Biochemist: Which surface does this nanobody cover? The target comes from an AraC family transcriptional regulator of Bacillaceae.

Target sequence: MTEHFAENLTIQQAANEVNFSPTYFSRIFKKETGHSFISYLTFVRIQKAVWLLRHTDQTIEKIAFEQGFNTPNYFSTIFKKVVGLSPSEYRATKEIIFI

Starting nanobody: QVQLVESGGGLVQPGGSLRLSCAASGIIFSIIAMGWYRQAPGKQRELVARSIINVIDLYADSVKGRFTISRDNDKSTVYLQMNSLKPEDTAVYYCNILELRGSGDLFDDSWGQGTQVTVSS

Predicted complex (target, then binder):
């Protein structure tokens, strides 16, 4: 529930920045890019999480919350789908990041 | 829909090299990650190398320094350069890409059919 609300607020915030209704913003974003704003936003959040896991000692729970995920379990699932490793597995590596 | 075709597998002696290619065709719009996985007989499929575009390249510990993932700069082809091959690298190698999607799941996985790599005398 709360994850869904957080996602809706983020869409509404972006729509407000360009003075569009949330519904219109979502349609235009998908038309212009070929993918949903939520899909794009989720990837951006994972990119930020990759940096935080390497460069800070924040807990996985704190990182998940700060990136707009409502549960650490959902965050870990999405992180692993994108990165190929769980957040804890990734943090244990010593790979150099590009961002 | 994206179609993935791997090539470059085969039989090679220990210490040899192979270069795997994975050509993606069809409409390819928003690739955000690509990688190589492998599965030896009786084992689970494991990550070999994965590139999260403009973020990081990851390697399994067992292949670091020997394998390099790379990408054609204008396409749709991903490579795995495999040097100093060992019998333990024997497996079917699978290409994978991840794309942004507009509905349902946030992302779409696509997998190739696999290419056999065999390292033996």
């Amino acid at each position: 529930m709360t994850e869904h609300f957080a996602e809706n607020l983020t869409i509404q915030q972006a729509a407000n920045e360009v003075n569009f209704s949330p519904t219109y913003f979502s349609r235009i974003f998908k038309k212009e890019t070929g993918h949903s704003f939520i899909s794009y936003l989720t990837f951006v959040r994972i990119q930020k999480a990759v940096w935080l896991l390497r460069h800070t000692d924040q807990t996985i729970e704190k990182i998940a919350f700060e990136q707009g995920f409502n549960t650490p379990n959902y965050f870990s699932t999405i992180f692993k789908k994108v990165v190929g490793l769980s957040p804890s597995e990734y943090r244990a590596t010593k790979e150099i990041i590009f961002i | 829909q994206v179609q993935l075709v791997e090539s470059g597998g085969g039989l090679v002696q220990p210490g040899g090299s192979l270069r795997l290619s994975c050509a993606a065709s069809g409409i390819i719009f928003s690739i955000i990650a690509m990688g190589w996985y492998r599965q030896a007989p009786g084992k689970q499929r494991e990550l070999v190398a994965r590139s999260i575009i403009n973020v990081i390249d990851l390697y399994a510990d067992s292949v670091k320094g020997r394998f390099t993932i790379s990408r054609d700069n204008d396409k749709s082809t991903v490579y795995l350069q495999m040097n100093s091959l060992k019998p333990e690298d024997t497996a079917v190698y699978y290409c994978n890409i991840l794309e942004l999607r507009g509905s349902g799941d946030l992302f779409d996985d696509s997998w190739g059919q696999g290419t056999q790599v065999t390292v033996s005398s």

Structural biologist: A largely hydrophobic patch around target F43, V82 and V83, flanked by the H35 loop and the tail beyond Y90. The nanobody, numbered sequentially along its chain, uses all three CDR loops and some framework. All structures and binding effects here come from computation, not laboratory measurement.

Biochemist: What does D to W at position 109 of the binder do?

Structural biologist: That mutant is predicted to bind much more weakly. D109 in CDR3 only grazes target K81, yet with tryptophan no reliable complex emerges. Bulk or lost charge might disturb the loop.

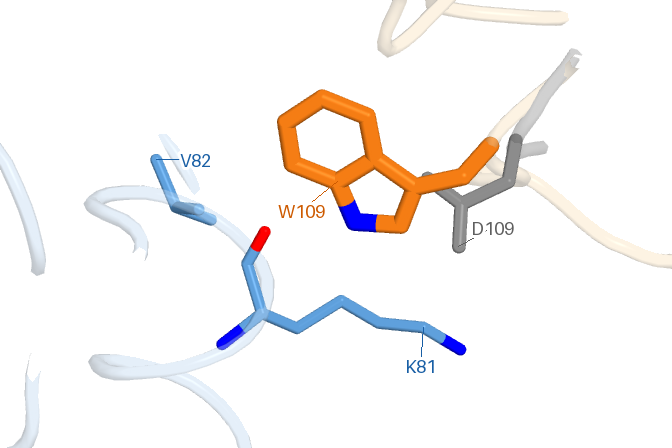
D to W at 109 overlaid on the earlier pose near K81 and V82, with the old side chain gray, the new orange and target residues blue. The close-ups each come from a single predicted structure, whose polar contacts are dashed; the text follows the consensus of the predictions, so the two can differ.

Biochemist: And I to L at position 32?

Structural biologist: The modelled interface deteriorates sharply. I32 in CDR1 rests against target F43, and with leucine the binder's placement becomes uncertain. Both are hydrophobic and equal in size, so shape may matter.

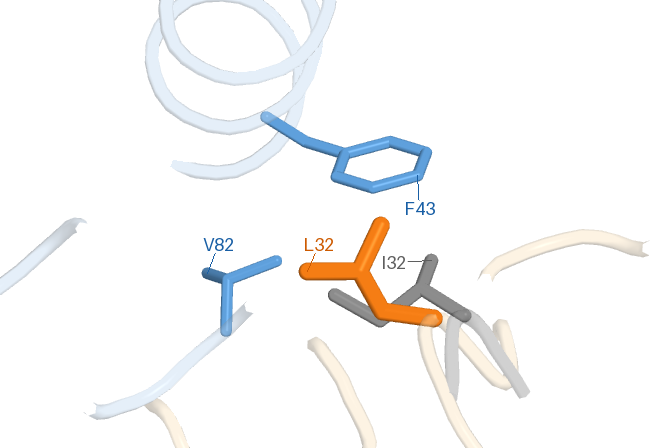
I to L at 32, overlaid on the earlier pose beside target F43 and V82.

Biochemist: What about S to L at position 30, I to F at 32, R to Y at 50 and L to K at 58?

Structural biologist: Together they are expected to reduce affinity greatly, and no dependable pose remains. Binder S30 originally hydrogen-bonds to target H35, and R50 to the backbone of target K81 and V82. Leucine has no hydrogen-bonding side chain and tyrosine lacks arginine's multiple donors, but no single change can be blamed.

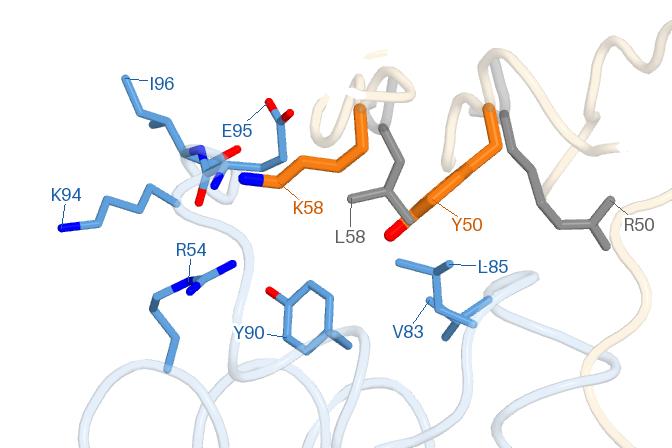
R to Y at 50 and L to K at 58, overlaid on the earlier pose near target V83, L85 and Y90.

Biochemist: How does G to S at position 102 fare?

Structural biologist: It is predicted to be neutral and is not kept. Either residue at this CDR3 position merely brushes target K30 and S36.

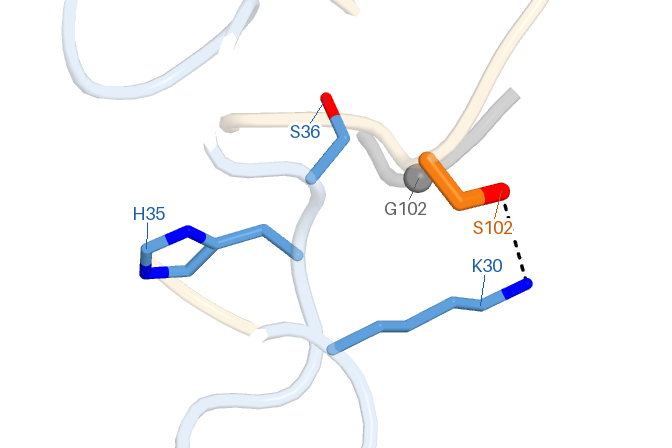
G to S at 102, with target K30, H35 and S36.

Biochemist: Take S to F at position 30, L to I at 58 and L to A at 100.

Structural biologist: The modelled interaction gets weaker. F30 touches target H35 without serine's hydrogen bond, and I58 keeps target Y90 but leaves L85 and E95. A100 still meets H35 but falls short of target S39 and Y40, while binder R101 loses its backbone bond to target S36. New contacts from binder L47 and I53 apparently don't compensate.

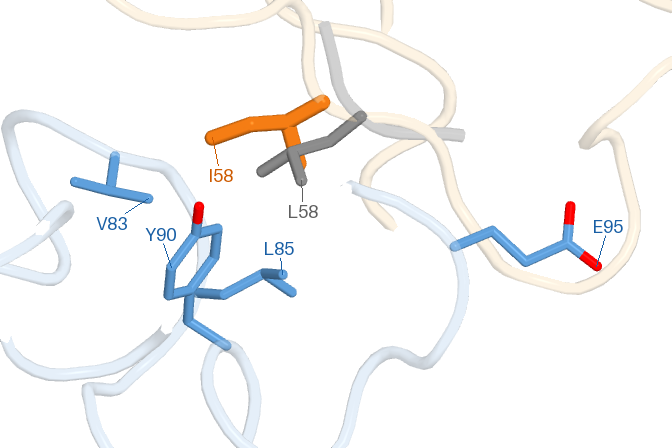
L to I at 58, with target V83, L85, Y90 and E95.

Biochemist: Suppose we combine I to L at position 32, A to G at 33, I to G at 56 and S to A at 103.

Structural biologist: That set is predicted to be deleterious. Glycine gives up I56's contacts with target Y90 and E95 through I97, positions 33 and 103 lose their faint contacts, and binder R101 no longer bonds to target S36 or S39. L32 does reach target F43 here, so its effect seems to depend on context.

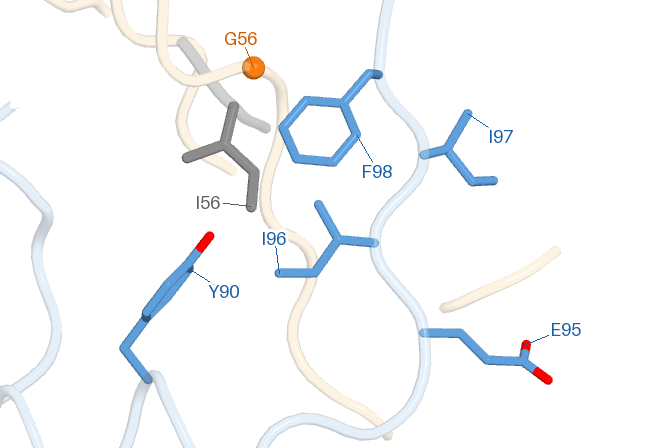
I to G at 56, with target Y90 and E95 through F98.

Biochemist: What of A to I at position 33, N to Y at 54, I to R at 56 and F to V at 107?

Structural biologist: This mutant is predicted to bind far more weakly, with no trustworthy placement. Valine shrinks the CDR3 side chain lying against target T42 and V82, while the other changes add bulk near V82 and the target's tail. Any could contribute.

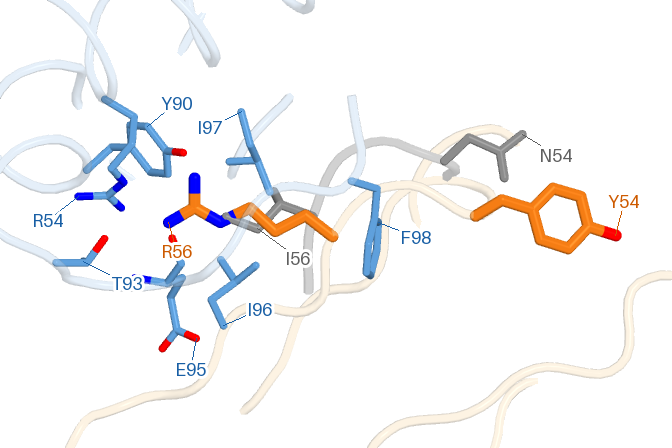
I to R at 56 and N to Y at 54, overlaid on the earlier pose near target Y90, I96 and F98.

Biochemist: And I to M at position 32, alone?

Structural biologist: It is expected to reduce affinity severely. The model no longer settles on a pose, which suggests that a long, flexible side chain substitutes poorly for isoleucine against target F43.

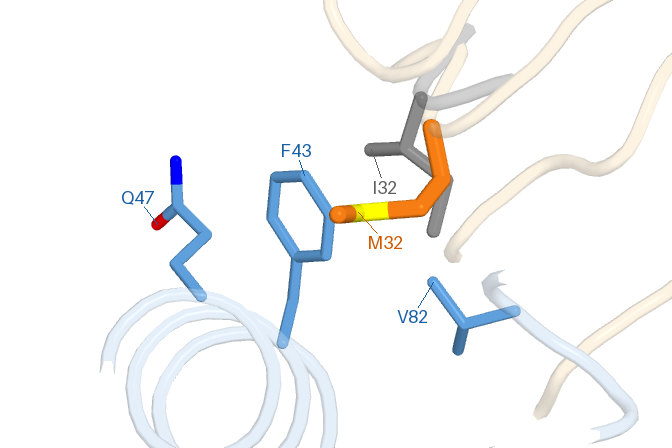
I to M at 32, overlaid on the earlier pose near target F43, Q47 and V82.

Biochemist: What happens with L to D at position 106?

Structural biologist: The modelled interaction gets much weaker. L106 in CDR3 lies against target I38 and T42, and its backbone bonds to S39; aspartate only skims S39. Binder F107 gains a backbone bond to target K81, but R101 loses its own to target S36. A charge probably suits this partly nonpolar spot badly.

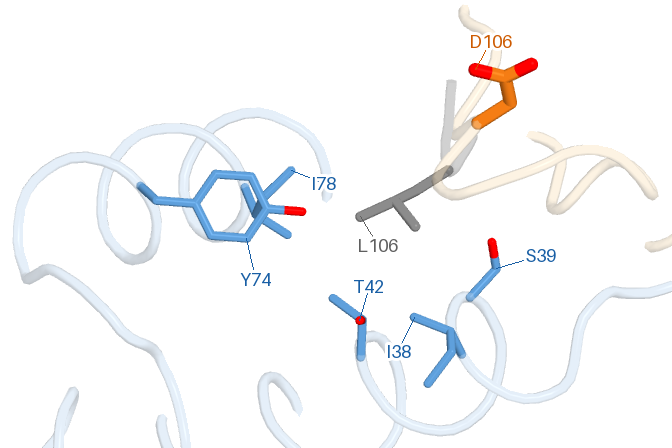
L to D at 106, with target I38, S39, T42 and I78.

Biochemist: Consider I to V at position 32, D to P at 57, R to K at 101 and F to R at 107.

Structural biologist: They are predicted to be strongly deleterious, and the complex is left ill-defined. Arginine brings charge where F107 meets target V82, and proline constrains CDR2 where D57 touches target F98. Both are plausible causes, but neither is isolated.

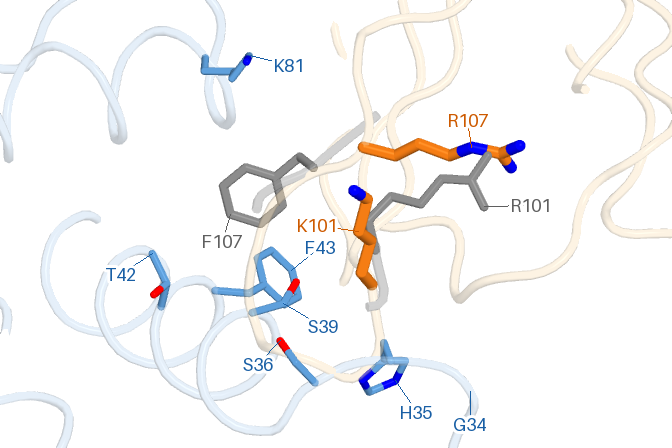
F to R at 107 and R to K at 101, overlaid on the earlier pose near target S36, S39 and T42.

Biochemist: How about I to R at position 32, L to Y at 100 and F to Y at 107?

Structural biologist: The modelled interface deteriorates greatly, leaving no credible pose. Nonpolar side chains facing target F43, Y40 and V82 all become larger and more polar, which may crowd the interface.

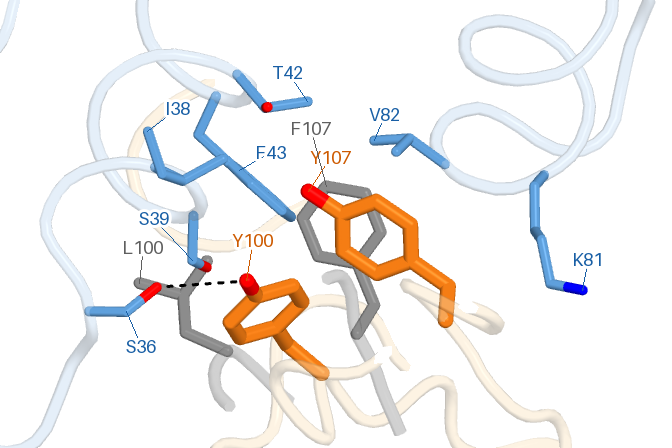
F to Y at 107 and L to Y at 100, with target S39, T42, F43 and V82.

Biochemist: What about L to I at position 58, G to S at 102, L to P at 106 and D to S at 109?

Structural biologist: This mutant is predicted to bind more tightly and becomes the best design so far. P106 keeps the backbone bond to target S39 and nestles against S39, T42 and I78, perhaps also stiffening CDR3. I58 meets target V83 and Y90, binder I53 gains target F43 and a backbone bond to Q47, and framework L47 reaches target G84. S102 and S109 contribute little direct contact. Proline is a tempting explanation, but the credit belongs to the set.

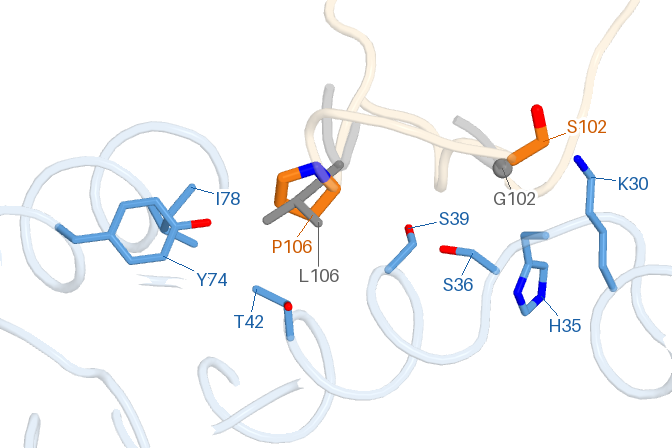
L to P at 106 and G to S at 102, with target K30, S39, T42 and I78.

Biochemist: From there, what of I to M at position 32, S to E at 102 and P to S at 106?

Structural biologist: Those are expected to reduce affinity markedly, and the pose becomes unreliable. Serine removes the ring that sits against target T42 and I78, though M32 was already enough to unsettle the starting design.

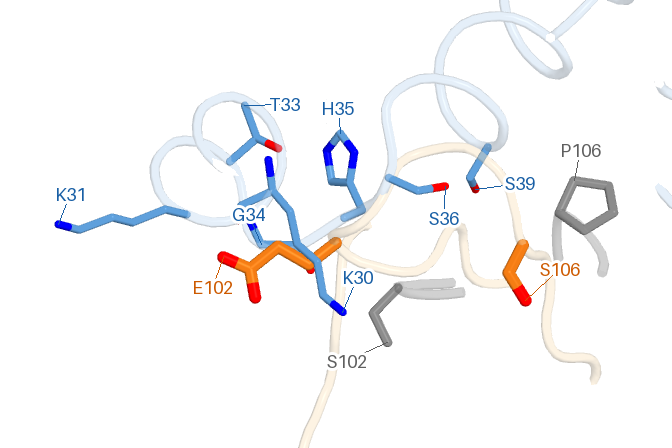
P to S at 106 and S to E at 102, overlaid on the earlier pose near target K30, H35 and S39.

Biochemist: And S to I at position 30, I to F at 53 and I to F at 58?

Structural biologist: The modelled interaction gets far weaker, with no convincing arrangement. The CDR2 isoleucines sit against target F43 at position 53, and V83 and Y90 at 58. Aromatic rings may be too large there, although position 30 also grows.

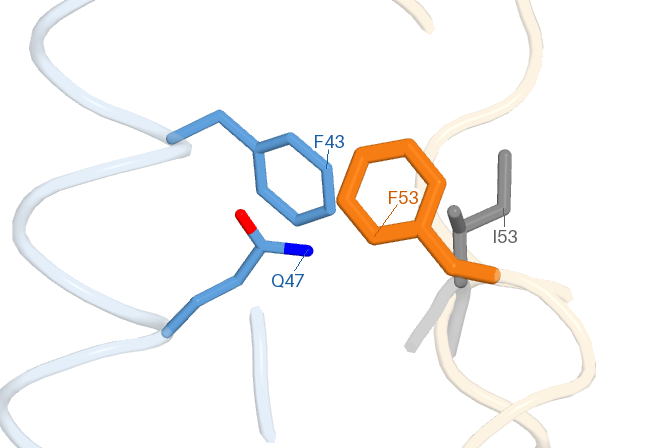
I to F at 53, overlaid on the earlier pose beside target F43 and Q47.

Biochemist: Take F to S at position 29, I to T at 32 and E to R at 99.

Structural biologist: The combination is predicted to be beneficial and is now the best design so far. T32, branched like isoleucine but smaller, still touches target F43, which binder L100 now reaches too. Framework D61 and K64 pick up target K94. Neither S29 nor R99 makes lasting contact, so any effect of theirs is presumably indirect.

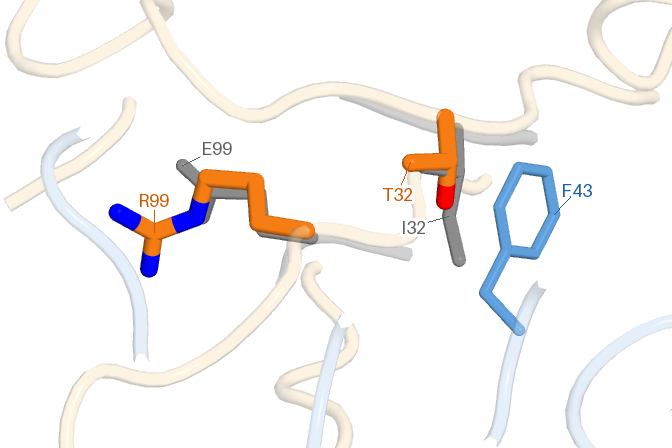
I to T at 32 and E to R at 99, with target F43.

Biochemist: What does I to P at position 56 do?

Structural biologist: It is expected to enhance affinity, so it is carried forward. I56 by now only grazes target F98, and proline has no persistent contact, while framework Y37 gains target G84. Proline may favor a useful CDR2 shape, but the contacts don't establish that.

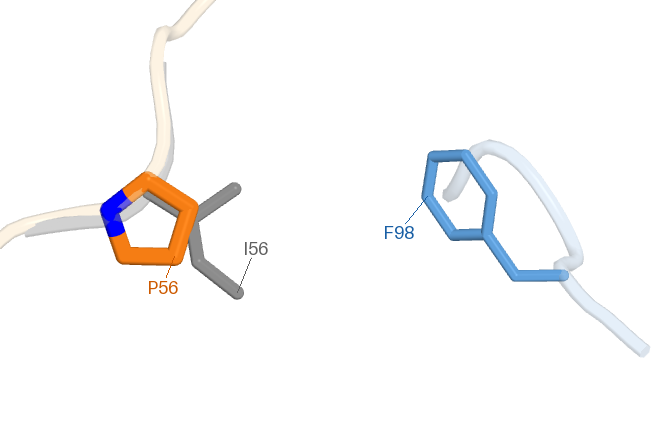
I to P at 56, with target F98.

Biochemist: Consider R to Q at position 50, R to K at 101, S to H at 102 and D to L at 105.

Structural biologist: That mutant is predicted to bind much more weakly and cannot be placed with confidence. Glutamine may be too short to reproduce R50's bonds to the backbone of target K81 and V82, though the CDR3 changes, near target K30 and S39, could matter too.

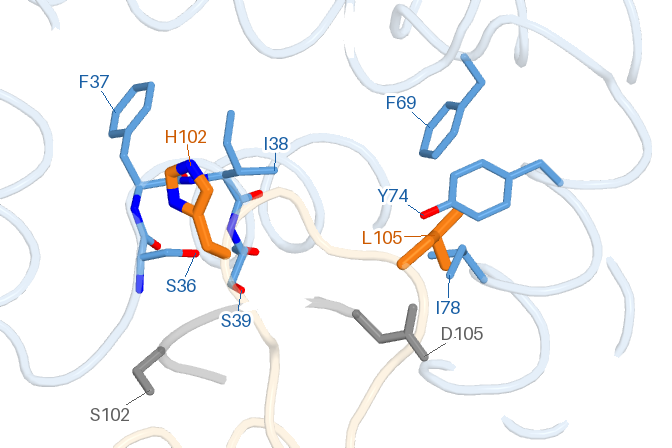
S to H at 102 and D to L at 105, overlaid on the earlier pose near target S36, I38 and S39.

Biochemist: What about S to Y at position 30, R to Y at 50, L to W at 98 and S to N at 102?

Structural biologist: The modelled interface deteriorates badly, and its geometry is unresolved. R50 is again replaced, and large rings arrive where S30 bonds to target H35 and L98 meets target K81 and V82. Lost bonds and crowding are both possible.

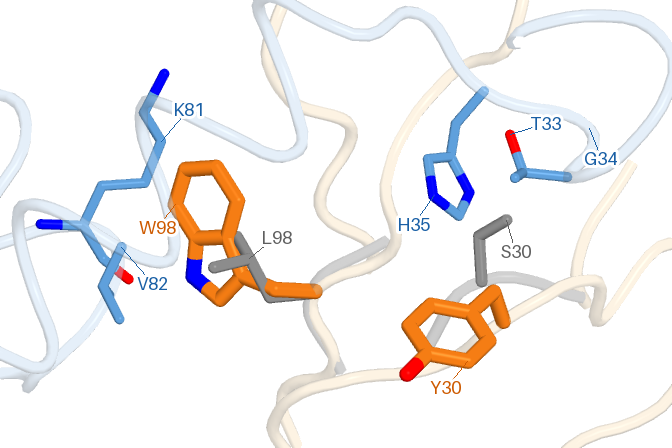
L to W at 98 and S to Y at 30, overlaid on the earlier pose near target H35, K81 and V82.

Biochemist: And T to A at position 32?

Structural biologist: Predicted affinity is essentially unchanged, so threonine stays. Alanine still touches target F43, suggesting that threonine's hydroxyl and branching are dispensable here.

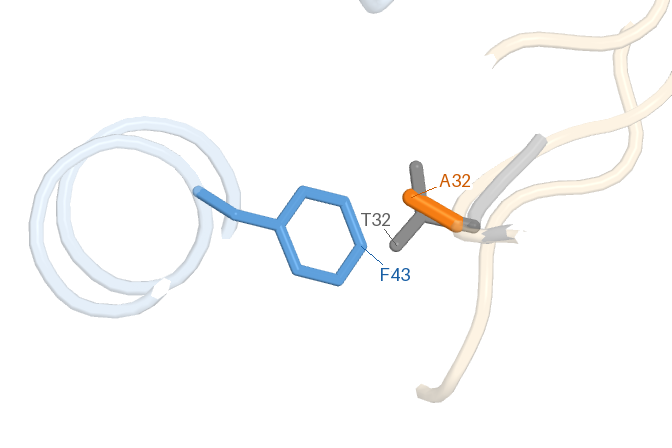
T to A at 32, with target F43.

Biochemist: Which design comes out best overall?

Structural biologist: The one carrying S29, T32, P56, I58, R99, S102, P106 and S109. It is predicted to bind far more tightly than the start, with a confidently modelled interface.

Final nanobody: QVQLVESGGGLVQPGGSLRLSCAASGIISSITAMGWYRQAPGKQRELVARSIINVPDIYADSVKGRFTISRDNDKSTVYLQMNSLKPEDTAVYYCNILRLRSSGDPFDSSWGQGTQVTVSS

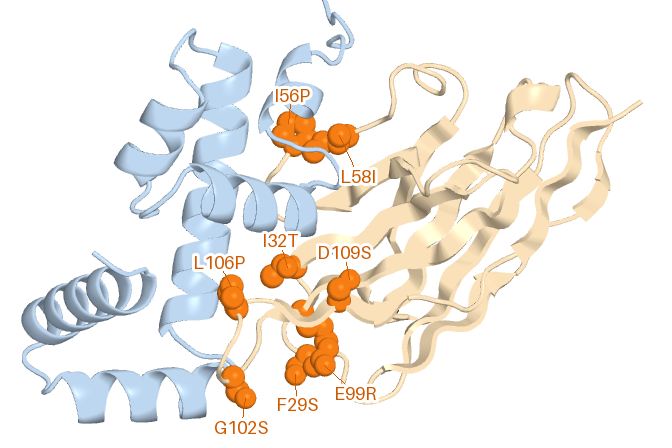
The whole final complex, with the target pale blue, the binder pale orange and side chains differing from the start as orange spheres.

Biochemist: So what does this target want from a binder?

Structural biologist: The predictions favor nonpolar cover for target F43, I78, V82 and V83, supplied by binder I52, I53, L98, L100, P106 and F107, with V55 and I58 extending it to target V50 and Y90. Hydrogen bonds surround that core: binder R50 to the backbone of target K81 and V82, S30 to target H35, the R101 backbone to target S36 and S39, and framework D61 and K64 to the backbone of target K94.

They also favor a small residue at binder position 32 and proline at 56. Avoid leucine or methionine at 32, aspartate at 106 and tryptophan at 109, each strongly deleterious alone in the models. Replacing S30, R50, L100 or F107 also looks risky, though that evidence comes only from combined changes.